Researcher: The target is a pyridoxamine 5'-phosphate oxidase N-terminal domain-containing protein from Actinomycetes: MTLSTREREQFLAEPHIGALSVVERPDRAPLTVPIWYQYTPGGELWVRTGPDSRKARAIRSAGRFSLMVQRTEPTVRYVSVEGPVTRTAPDSHELSWEMAARYLPEDQVAAFVEYDRTRLGEHFVLYMRPEHWVAADLGSF

The starting binder is a nanobody: QVQLQESGGGLVQAGGSLRLSCAASGSIDGMYVMTWYRQAPGKQREWVATMIEGFFNFYASSVEGRFTLSRDNAKNTVYLQMNSLKPEDTAVYYCNLYQGKRDYWGQGTQVTVSS

Predicted complex (target, then binder):
């Protein structure tokens, strides 16, 4: 079954672990890694990553990336979206907090934000405009 | 309806090791967060370690380097390996599962570290 525009955007807005894919070399399959992301329907999708990470270098070179999310209950559903990077921004406490609060229980957000700041290195933010979508609901198995 | 059961607690000498288990029953689909807390007598419950399923783990500074999370997918069980135990680690240890804005708690398992 295909998804309506509203359905695919609403699904992407839910906090799923994203599979980010980016062409690193034209003669190889894309680099694919898990990532947290933020998305509001009608808006841009954004991610936080290290500026010298392999994914960041590949995205900088390719100028675009894909992100797929999925679930298996109550039905098997996936949404994949790809588009160009439109801008970057420096990381901030506010953006780090917003991302963590999307995925973590309220009482652990502060602990994660501090852990991230002290142990996981510096980050920056990449914004992508969703342009091309692939989405399906495969029903219950 | 998720139910959690901790096990593996006990009495151990300082410097020793224990492995705690948190076994989940019921249906779990999608991203979840499994967290260990501990509570010593007369103190507030304290965060110990968190596993973000499919992503990564992170730890309170008091236990980092000594405690390690792992899981057994076949048994729906998360483990907390506790090494180099100190008397300060003495507490009841609780596991929590967070999914879909809901918390599920186990009953706790006692860890006692003698000096």
């Amino acid at each position: 079954m295909t998804l309506s525009t509203r359905e695919r955007e609403q699904f992407l807005a839910e906090p799923h672990i994203g599979a980010l894919s980016v062409v690193e070399r034209p003669d190889r399959a894309p680099l694919t890694v898990p990532i947290w992301y933020q998305y509001t329907p009608g808006g841009e999708l954004w991610v936080r990553t290290g500026p010298d990470s392999r994914k960041a270098r590949a995205i900088r070179s390719a100028g675009r990336f894909s992100l797929m999310v999925q679930r298996t209950e109550p039905t098997v559903r996936y949404v994949s979206v790809e588009g160009p990077v439109t801008r970057t921004a420096p990381d901030s406490h506010e953006l780090s907090w917003e991302m963590a609060a999307r995925y973590l229980p309220e009482d652990q957000v502060a602990a994660f934000v501090e852990y991230d700041r002290t142990r996981l290195g510096e980050h920056f933010v990449l914004y992508m405009r969703p342009e091309h979508w692939v989405a399906a609901d495969l029903g219950s198995f | 309806q998720v139910q959690l059961q901790e096990s593996g607690g006990g009495l151990v000498q300082a410097g020793g090791s224990l492995r705690l288990s948190c076994a989940a029953s019921g249906s779990i689909d999608g991203m979840y967060v499994m967290t260990w807390y501990r509570q010593a007598p007369g103190k507030q419950r304290e965060w110990v370690a968190t596993m973000i399923e499919g992503f990564f783990n992170f730890y309170a500074s008091s236990v980092e380097g000594r405690f390690t999370l792992s899981r057994d997918n076949a048994k729906n069980t998360v483990y907390l390996q506790m090494n180099s135990l100190k008397p300060e680690d003495t507490a009841v240890y609780y596991c929590n599962l967070y999914q879909g804005k809901r918390d599920y708690w186990g009953q706790g398992t006692q860890v006692t570290v003698s000096s």

Where do they meet?

Modeller: Numbering each chain sequentially, the nanobody's CDR2 covers the target's Pro34 to Trp36 and a helical face bearing Phe112 and Tyr115. CDR1 reaches target Ile17, Thr72 and Glu73, CDR3 touches target Pro105, and the framework hydrogen-bonds to target Asp107 and Gln108. All structures and binding outcomes here are computed, not measured. Each variant is compared with the parent, the best design so far.

Researcher: What do Glu53→Pro and Phe55→Leu do in CDR2?

Modeller: The variant is predicted to bind more tightly and becomes the parent. Leu55 keeps the phenylalanine's contacts with target Pro34 and Trp36, trading Ile35 for Ile17. Glu53 only grazes the target and Pro53 makes no lasting contact. Proline may stiffen the loop, but the two effects cannot be separated.

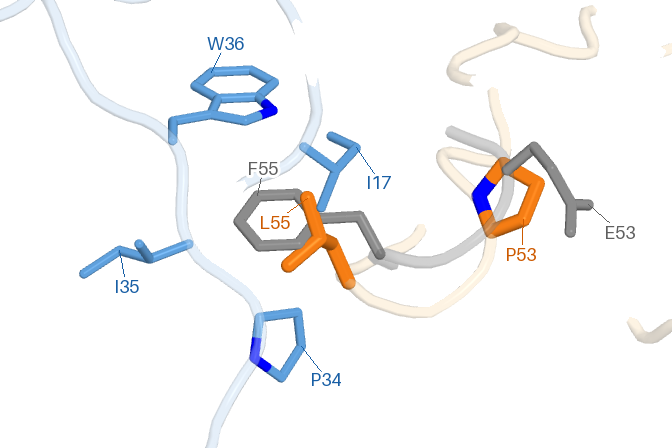
Glu53→Pro and Phe55→Leu, with old side chains gray, new ones orange, and target Ile17, Pro34, Ile35 and Trp36 blue. Throughout, dashed lines are the polar contacts of just the one model drawn; the text goes by what most predictions agree on, which may be fewer bonds.

Researcher: And Val33→Asp in CDR1, with Leu55→Asn?

Modeller: These are expected to reduce affinity sharply, so the parent stays. Val33 rests on target Leu104, and Leu55 on target Ile17, Pro34 and Trp36. The variant has no reliable docked structure. Burying a charge at 33 or losing hydrophobic cover at 55 could be responsible.

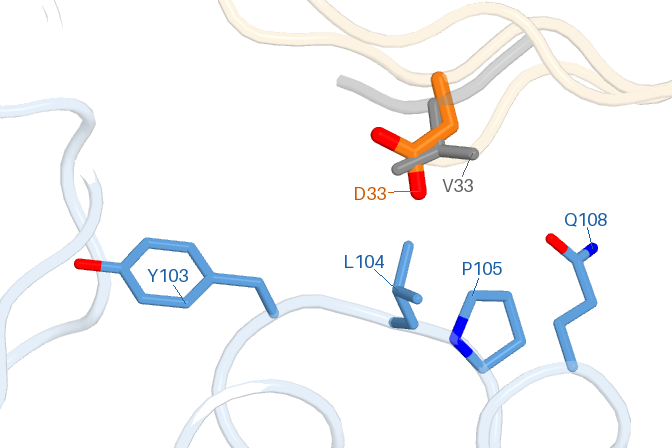
Val33→Asp, overlaid on the parent's pose, near target Tyr103, Leu104, Pro105 and Gln108.

Researcher: What about Met31→Tyr with Phe58→Leu?

Modeller: Predicted affinity is about the same, and neither is kept. Tyr31 in CDR1 touches target Ile17 and Tyr103 as methionine does, adding a hydrogen bond to the latter's backbone. Leu58 in CDR2 still meets target Phe112 and Tyr115, swapping Leu104 for Ala111. Both sites seem to tolerate another largely hydrophobic residue.

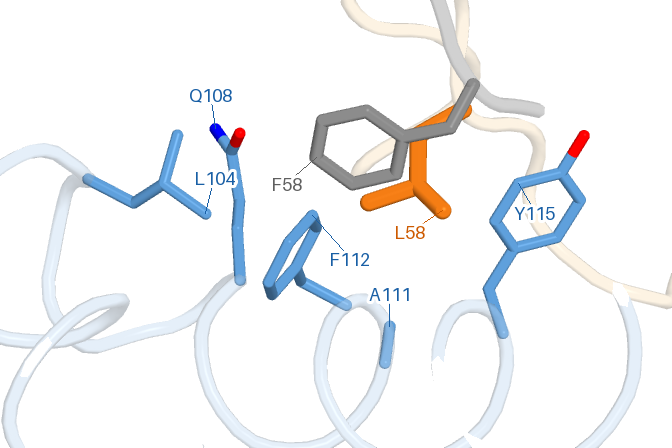
Phe58→Leu beside target Leu104, Ala111, Phe112 and Tyr115.

Researcher: How do Thr50→Ile and Phe58→Tyr fare in CDR2?

Modeller: The variant is predicted to bind much more weakly and is dropped. In the parent, Thr50 hydrogen-bonds to target Gln108, while Phe58 lies against target Leu104, Phe112 and Tyr115. Both replacements are larger, so crowding is plausible, but the variant's placement is too uncertain to tell.

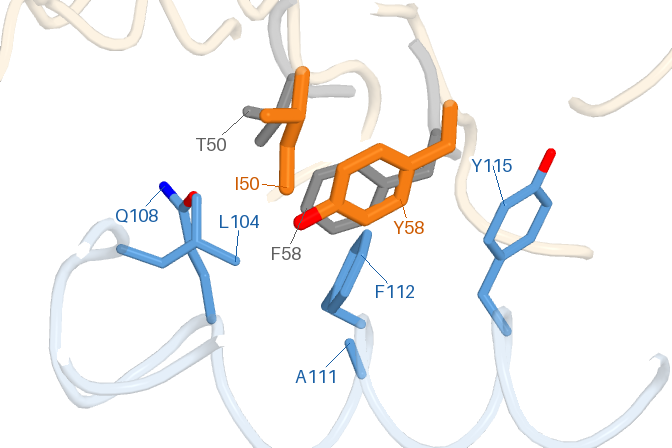
Thr50→Ile and Phe58→Tyr near target Leu104, Gln108, Phe112 and Tyr115.

Researcher: What does Gly100→Leu do in CDR3?

Modeller: It is expected to enhance affinity and is carried forward. Glycine has no persistent contact, whereas leucine reaches target His16, and the binder's Tyr98 gains target Leu104. The benefit of this single change probably comes from covering more surface with nonpolar atoms.

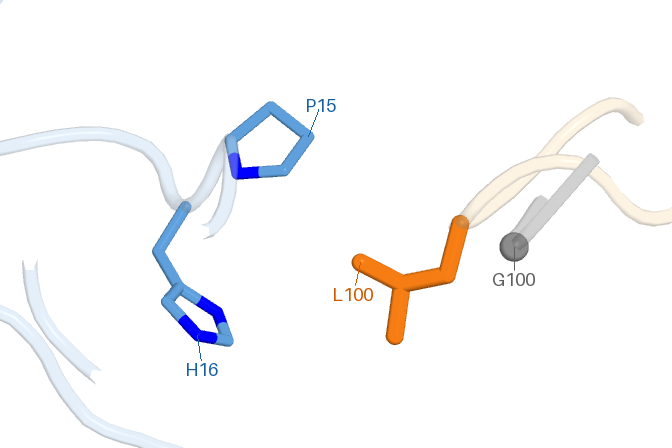
Gly100→Leu beside target Pro15 and His16.

Researcher: And Phe56→Leu in CDR2, with Tyr98→Lys in CDR3?

Modeller: This pair is predicted to bind more weakly, so the parent stands. Phe56 spans target Trp36, Phe112, Tyr115 and Leu120, but leucine retains only Phe112. Lys98 holds target Pro105 and loses Leu104. Broad rings likely cover these hydrophobic patches better, though either change could dominate.

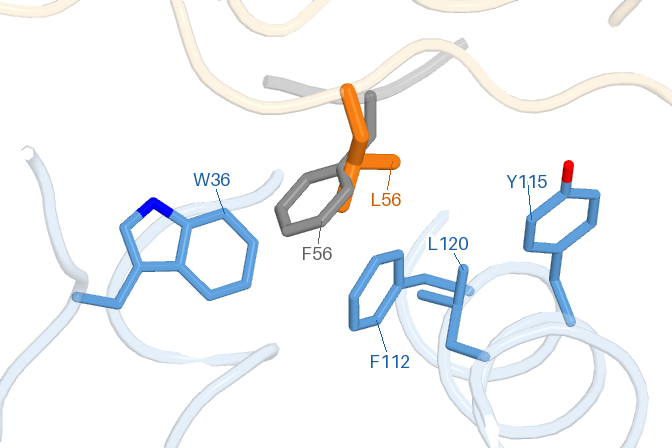
Phe56→Leu among target Trp36, Phe112, Tyr115 and Leu120.

Researcher: What happens with Ser27→Gly and Val33→Ile in CDR1?

Modeller: Expected affinity is essentially unchanged, and the parent is retained. Residue 27 only brushes target Glu73 either way. Ile33 leans on target Leu104 just as valine does, so its extra carbon finds no new partner.

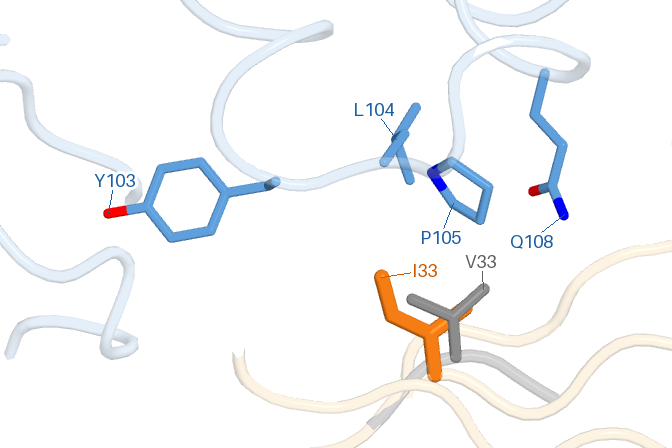
Val33→Ile near target Tyr103, Leu104, Pro105 and Gln108.

Researcher: What about Thr50→Val with Gly54→Leu in CDR2?

Modeller: Tighter binding is predicted, and both enter the parent. Val50 gives up the hydrogen bond to target Gln108 but still presses against it, while Leu54 reaches target Pro34 where glycine makes no stable contact. The framework's Trp47 also gains packing and a backbone hydrogen bond with target Asp107. Valine is close to threonine in size, so it may fit where isoleucine would crowd.

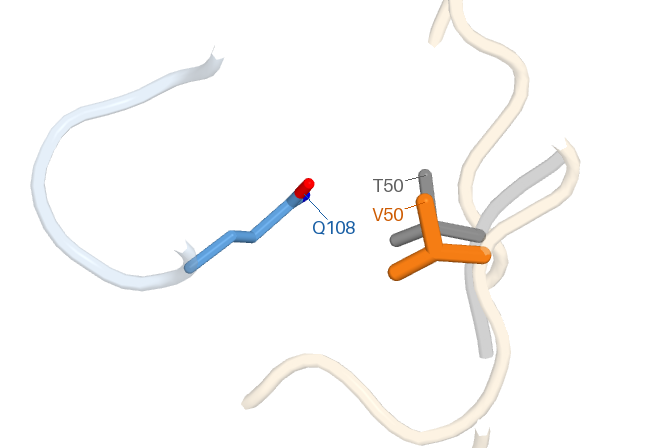
Thr50→Val beside target Gln108.

Researcher: How about Tyr98→His and Lys101→Phe in CDR3?

Modeller: They are expected to reduce affinity and are set aside. Tyr98 now covers target Tyr103, Leu104 and Pro105, while the smaller histidine touches only Pro105. Lys101 hydrogen-bonds to the backbone of target Ala101, and phenylalanine, whose side chain cannot donate such a bond, finds no replacement contact. Either loss could matter.

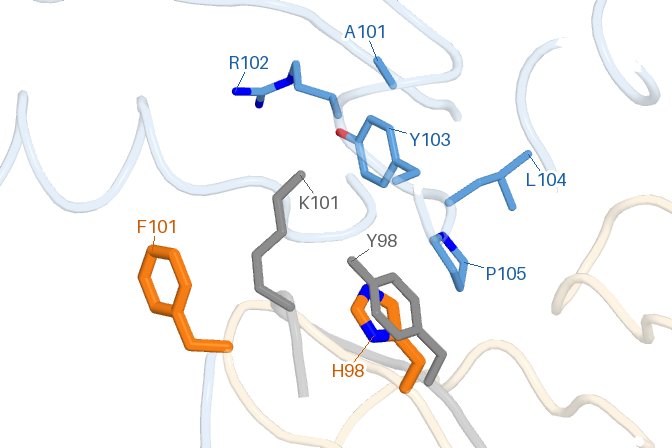
Tyr98→His and Lys101→Phe along target Ala101 to Pro105.

Researcher: And Thr35→Asn in CDR1, with Tyr98→Phe?

Modeller: The variant is predicted to bind far more weakly, leaving the parent in place. Yet Asn35 still hydrogen-bonds to target Gln108, and Phe98 keeps the tyrosine's packing partners. The binder's Trp47 does lose its hold on target Asp107, but the contacts do not fully explain so large a drop.

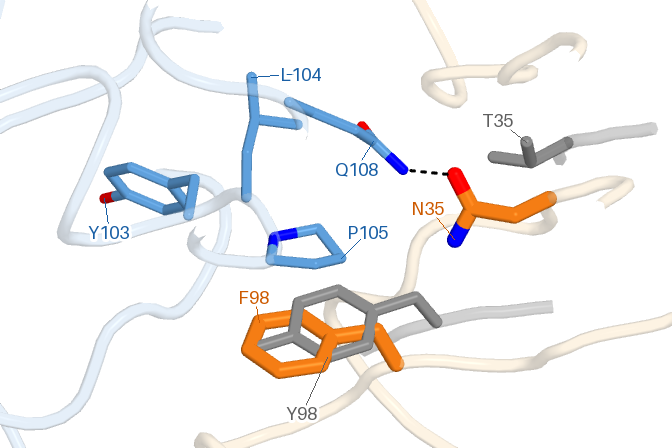
Thr35→Asn and Tyr98→Phe near target Tyr103, Leu104, Pro105 and Gln108.

Researcher: What comes of Tyr98→Arg with Leu100→Phe?

Modeller: A large reduction in affinity is expected, and neither is adopted. Arg98 keeps target Pro105 but loses Tyr103 and Leu104, while Phe100 keeps target His16 but loses Pro15. Contacts between CDR2 and the target helix thin out too, suggesting that a poorer CDR3 fit unsettles the wider interface.

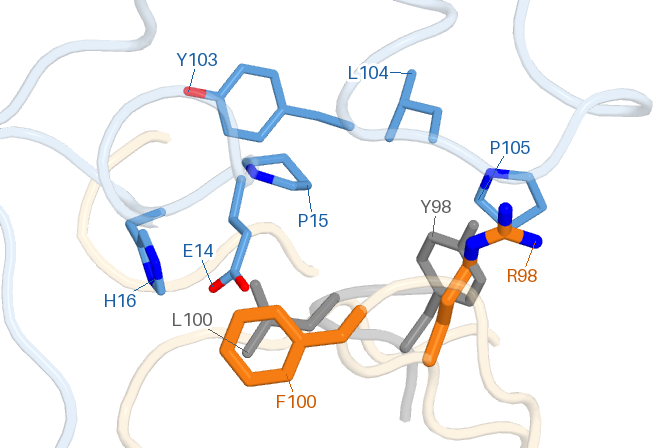
Tyr98→Arg and Leu100→Phe near target Pro15, His16 and Tyr103 to Pro105.

Researcher: What does Asp29→Tyr do in CDR1?

Modeller: It is predicted to weaken binding, so aspartate stays. Asp29 hydrogen-bonds to both the side chain and backbone of target Thr72. Tyrosine loses those bonds and lies against target Glu73 instead. This loop seems to suit a compact hydrogen-bond acceptor better than a bulky ring.

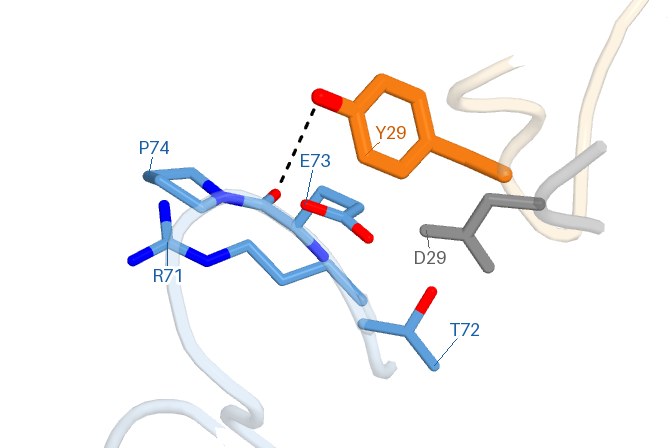
Asp29→Tyr beside target Arg71, Thr72, Glu73 and Pro74.

Researcher: And Val33→Asn in CDR1, with Asn57→Asp in CDR2?

Modeller: These are expected to enhance affinity, giving a new parent. Their own contacts explain little: Asn33 only skims target Trp36, Tyr103 and Leu104, giving up valine's packing on Leu104, and residue 57 grazes target Tyr115 either way. However, the binder's Leu54 gains target Ile17, Ile35 and Trp36, so the benefit may be indirect. Position 33 evidently need not be hydrophobic.

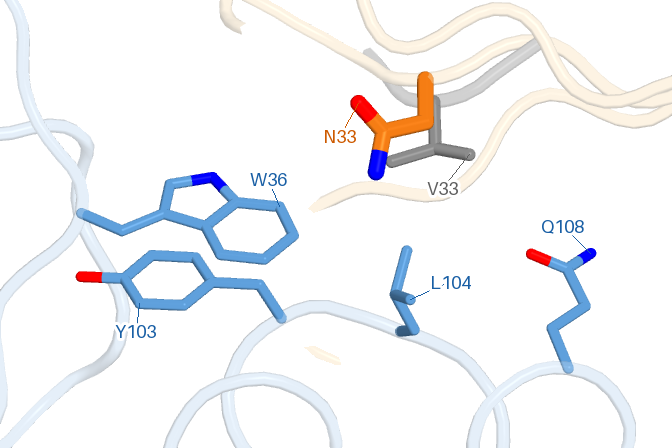
Val33→Asn near target Trp36, Tyr103, Leu104 and Gln108.

Researcher: What about Asp103→Gln in the binder's CDR3?

Modeller: Predicted binding holds level, and the change is not kept. Aspartate has no regular partner on the target and glutamine only just reaches its Pro105, so this charge appears unimportant.

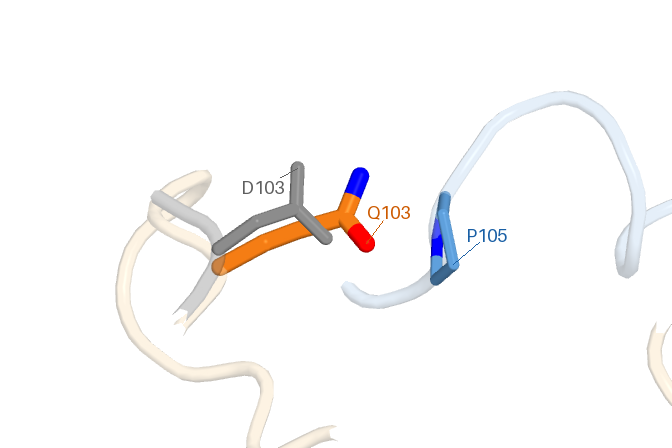
Asp103→Gln near target Pro105.

Researcher: How do Asp29→Glu and Leu54→Gly fare?

Modeller: The variant is predicted to bind more weakly and is discarded. Glu29 still touches target Thr72 but loses aspartate's hydrogen bonds to Thr72 and Glu73, perhaps because it is too long. Gly54 gives up leucine's packing across target Ile17 and Pro34 to Trp36. Both losses may contribute.

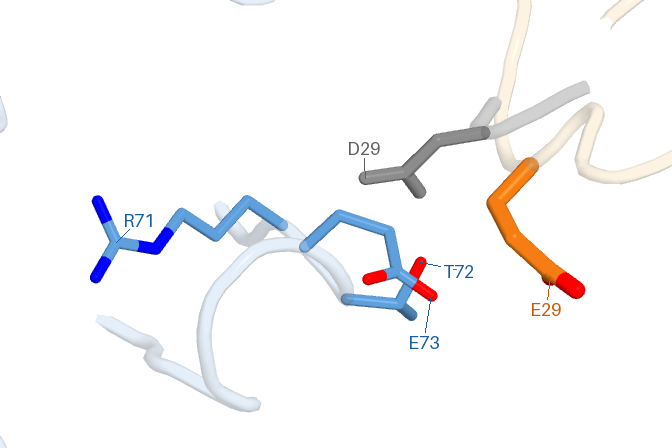
Asp29→Glu beside target Arg71, Thr72 and Glu73.

Researcher: And Arg102→Thr with Asp103→Gln in the binder's CDR3?

Modeller: No real difference in affinity is expected, so the parent continues. Neither arginine nor threonine at 102 engages the target consistently, and Gln103 again only brushes target Pro105. Both positions seem peripheral.

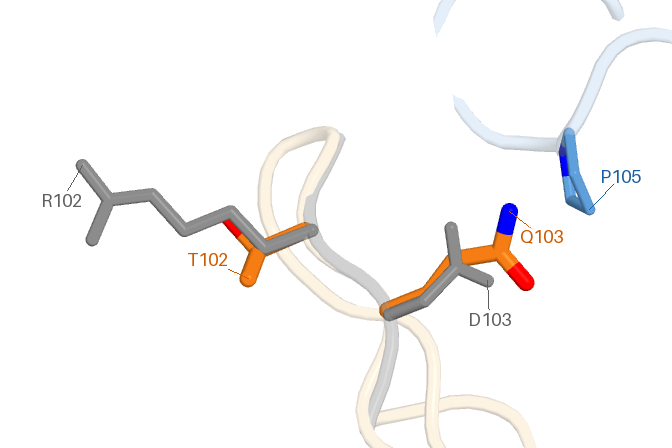
Arg102→Thr and Asp103→Gln near target Pro105.

Researcher: What about Val50→Thr with Arg102→Thr?

Modeller: That combination is expected to reduce affinity and is not taken up. Thr50 restores the hydrogen bond to target Gln108, but the binder's Trp47 loses target Asp107 and its Leu54 loses target Ile17. Since Thr102 again makes no firm contact and appears harmless in the previous variant, position 50 is the likelier cause. An extra hydrogen bond need not help if neighbouring contacts suffer.

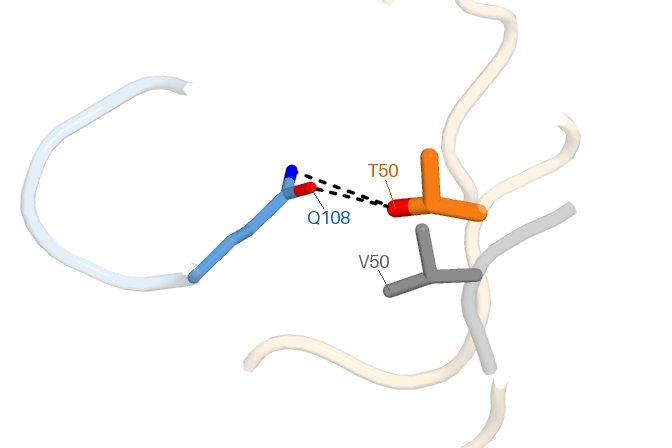
Val50→Thr beside target Gln108.

Researcher: Which design comes out best overall?

Modeller: The one carrying Val33→Asn, Thr50→Val, Glu53→Pro, Gly54→Leu, Phe55→Leu, Asn57→Asp and Gly100→Leu. It is predicted to bind far more tightly than the start, with a confidently modelled interface: QVQLQESGGGLVQAGGSLRLSCAASGSIDGMYNMTWYRQAPGKQREWVAVMIPLLFDFYASSVEGRFTLSRDNAKNTVYLQMNSLKPEDTAVYYCNLYQLKRDYWGQGTQVTVSS

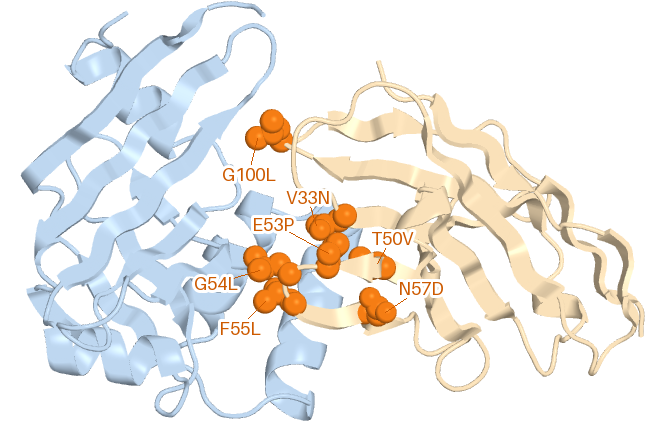
The final complex, with the target pale blue, the binder pale orange and side chains that differ from the start as orange spheres.

Researcher: So what does this target want from a binder?

Modeller: The predictions favor a hydrophobic CDR2, with Ile52, Leu54 and Leu55 around target Trp36, and Phe56 and Phe58 against target Phe112 and Tyr115. A compact, nonpolar Val50 suits the spot beside target Gln108. In CDR3, they favor Tyr98 over target Tyr103 to Pro105, Leu100 on target Pro15 and His16, and Lys101 bonding to the target backbone.

Polar anchors complete the interface: the binder's Asp29 at target Thr72 and Glu73, its Thr35, Tyr37 and Trp47 at target Asp107 and Gln108, and its Glu64 in a salt bridge with target Arg119.

The predictions argue against lengthening Asp29, shrinking Leu54 or Phe56, replacing Tyr98, adding bulk at 50 and 58 together, or combining Asp33 with Asn55. Most of that evidence comes from paired changes, so individual blame remains uncertain.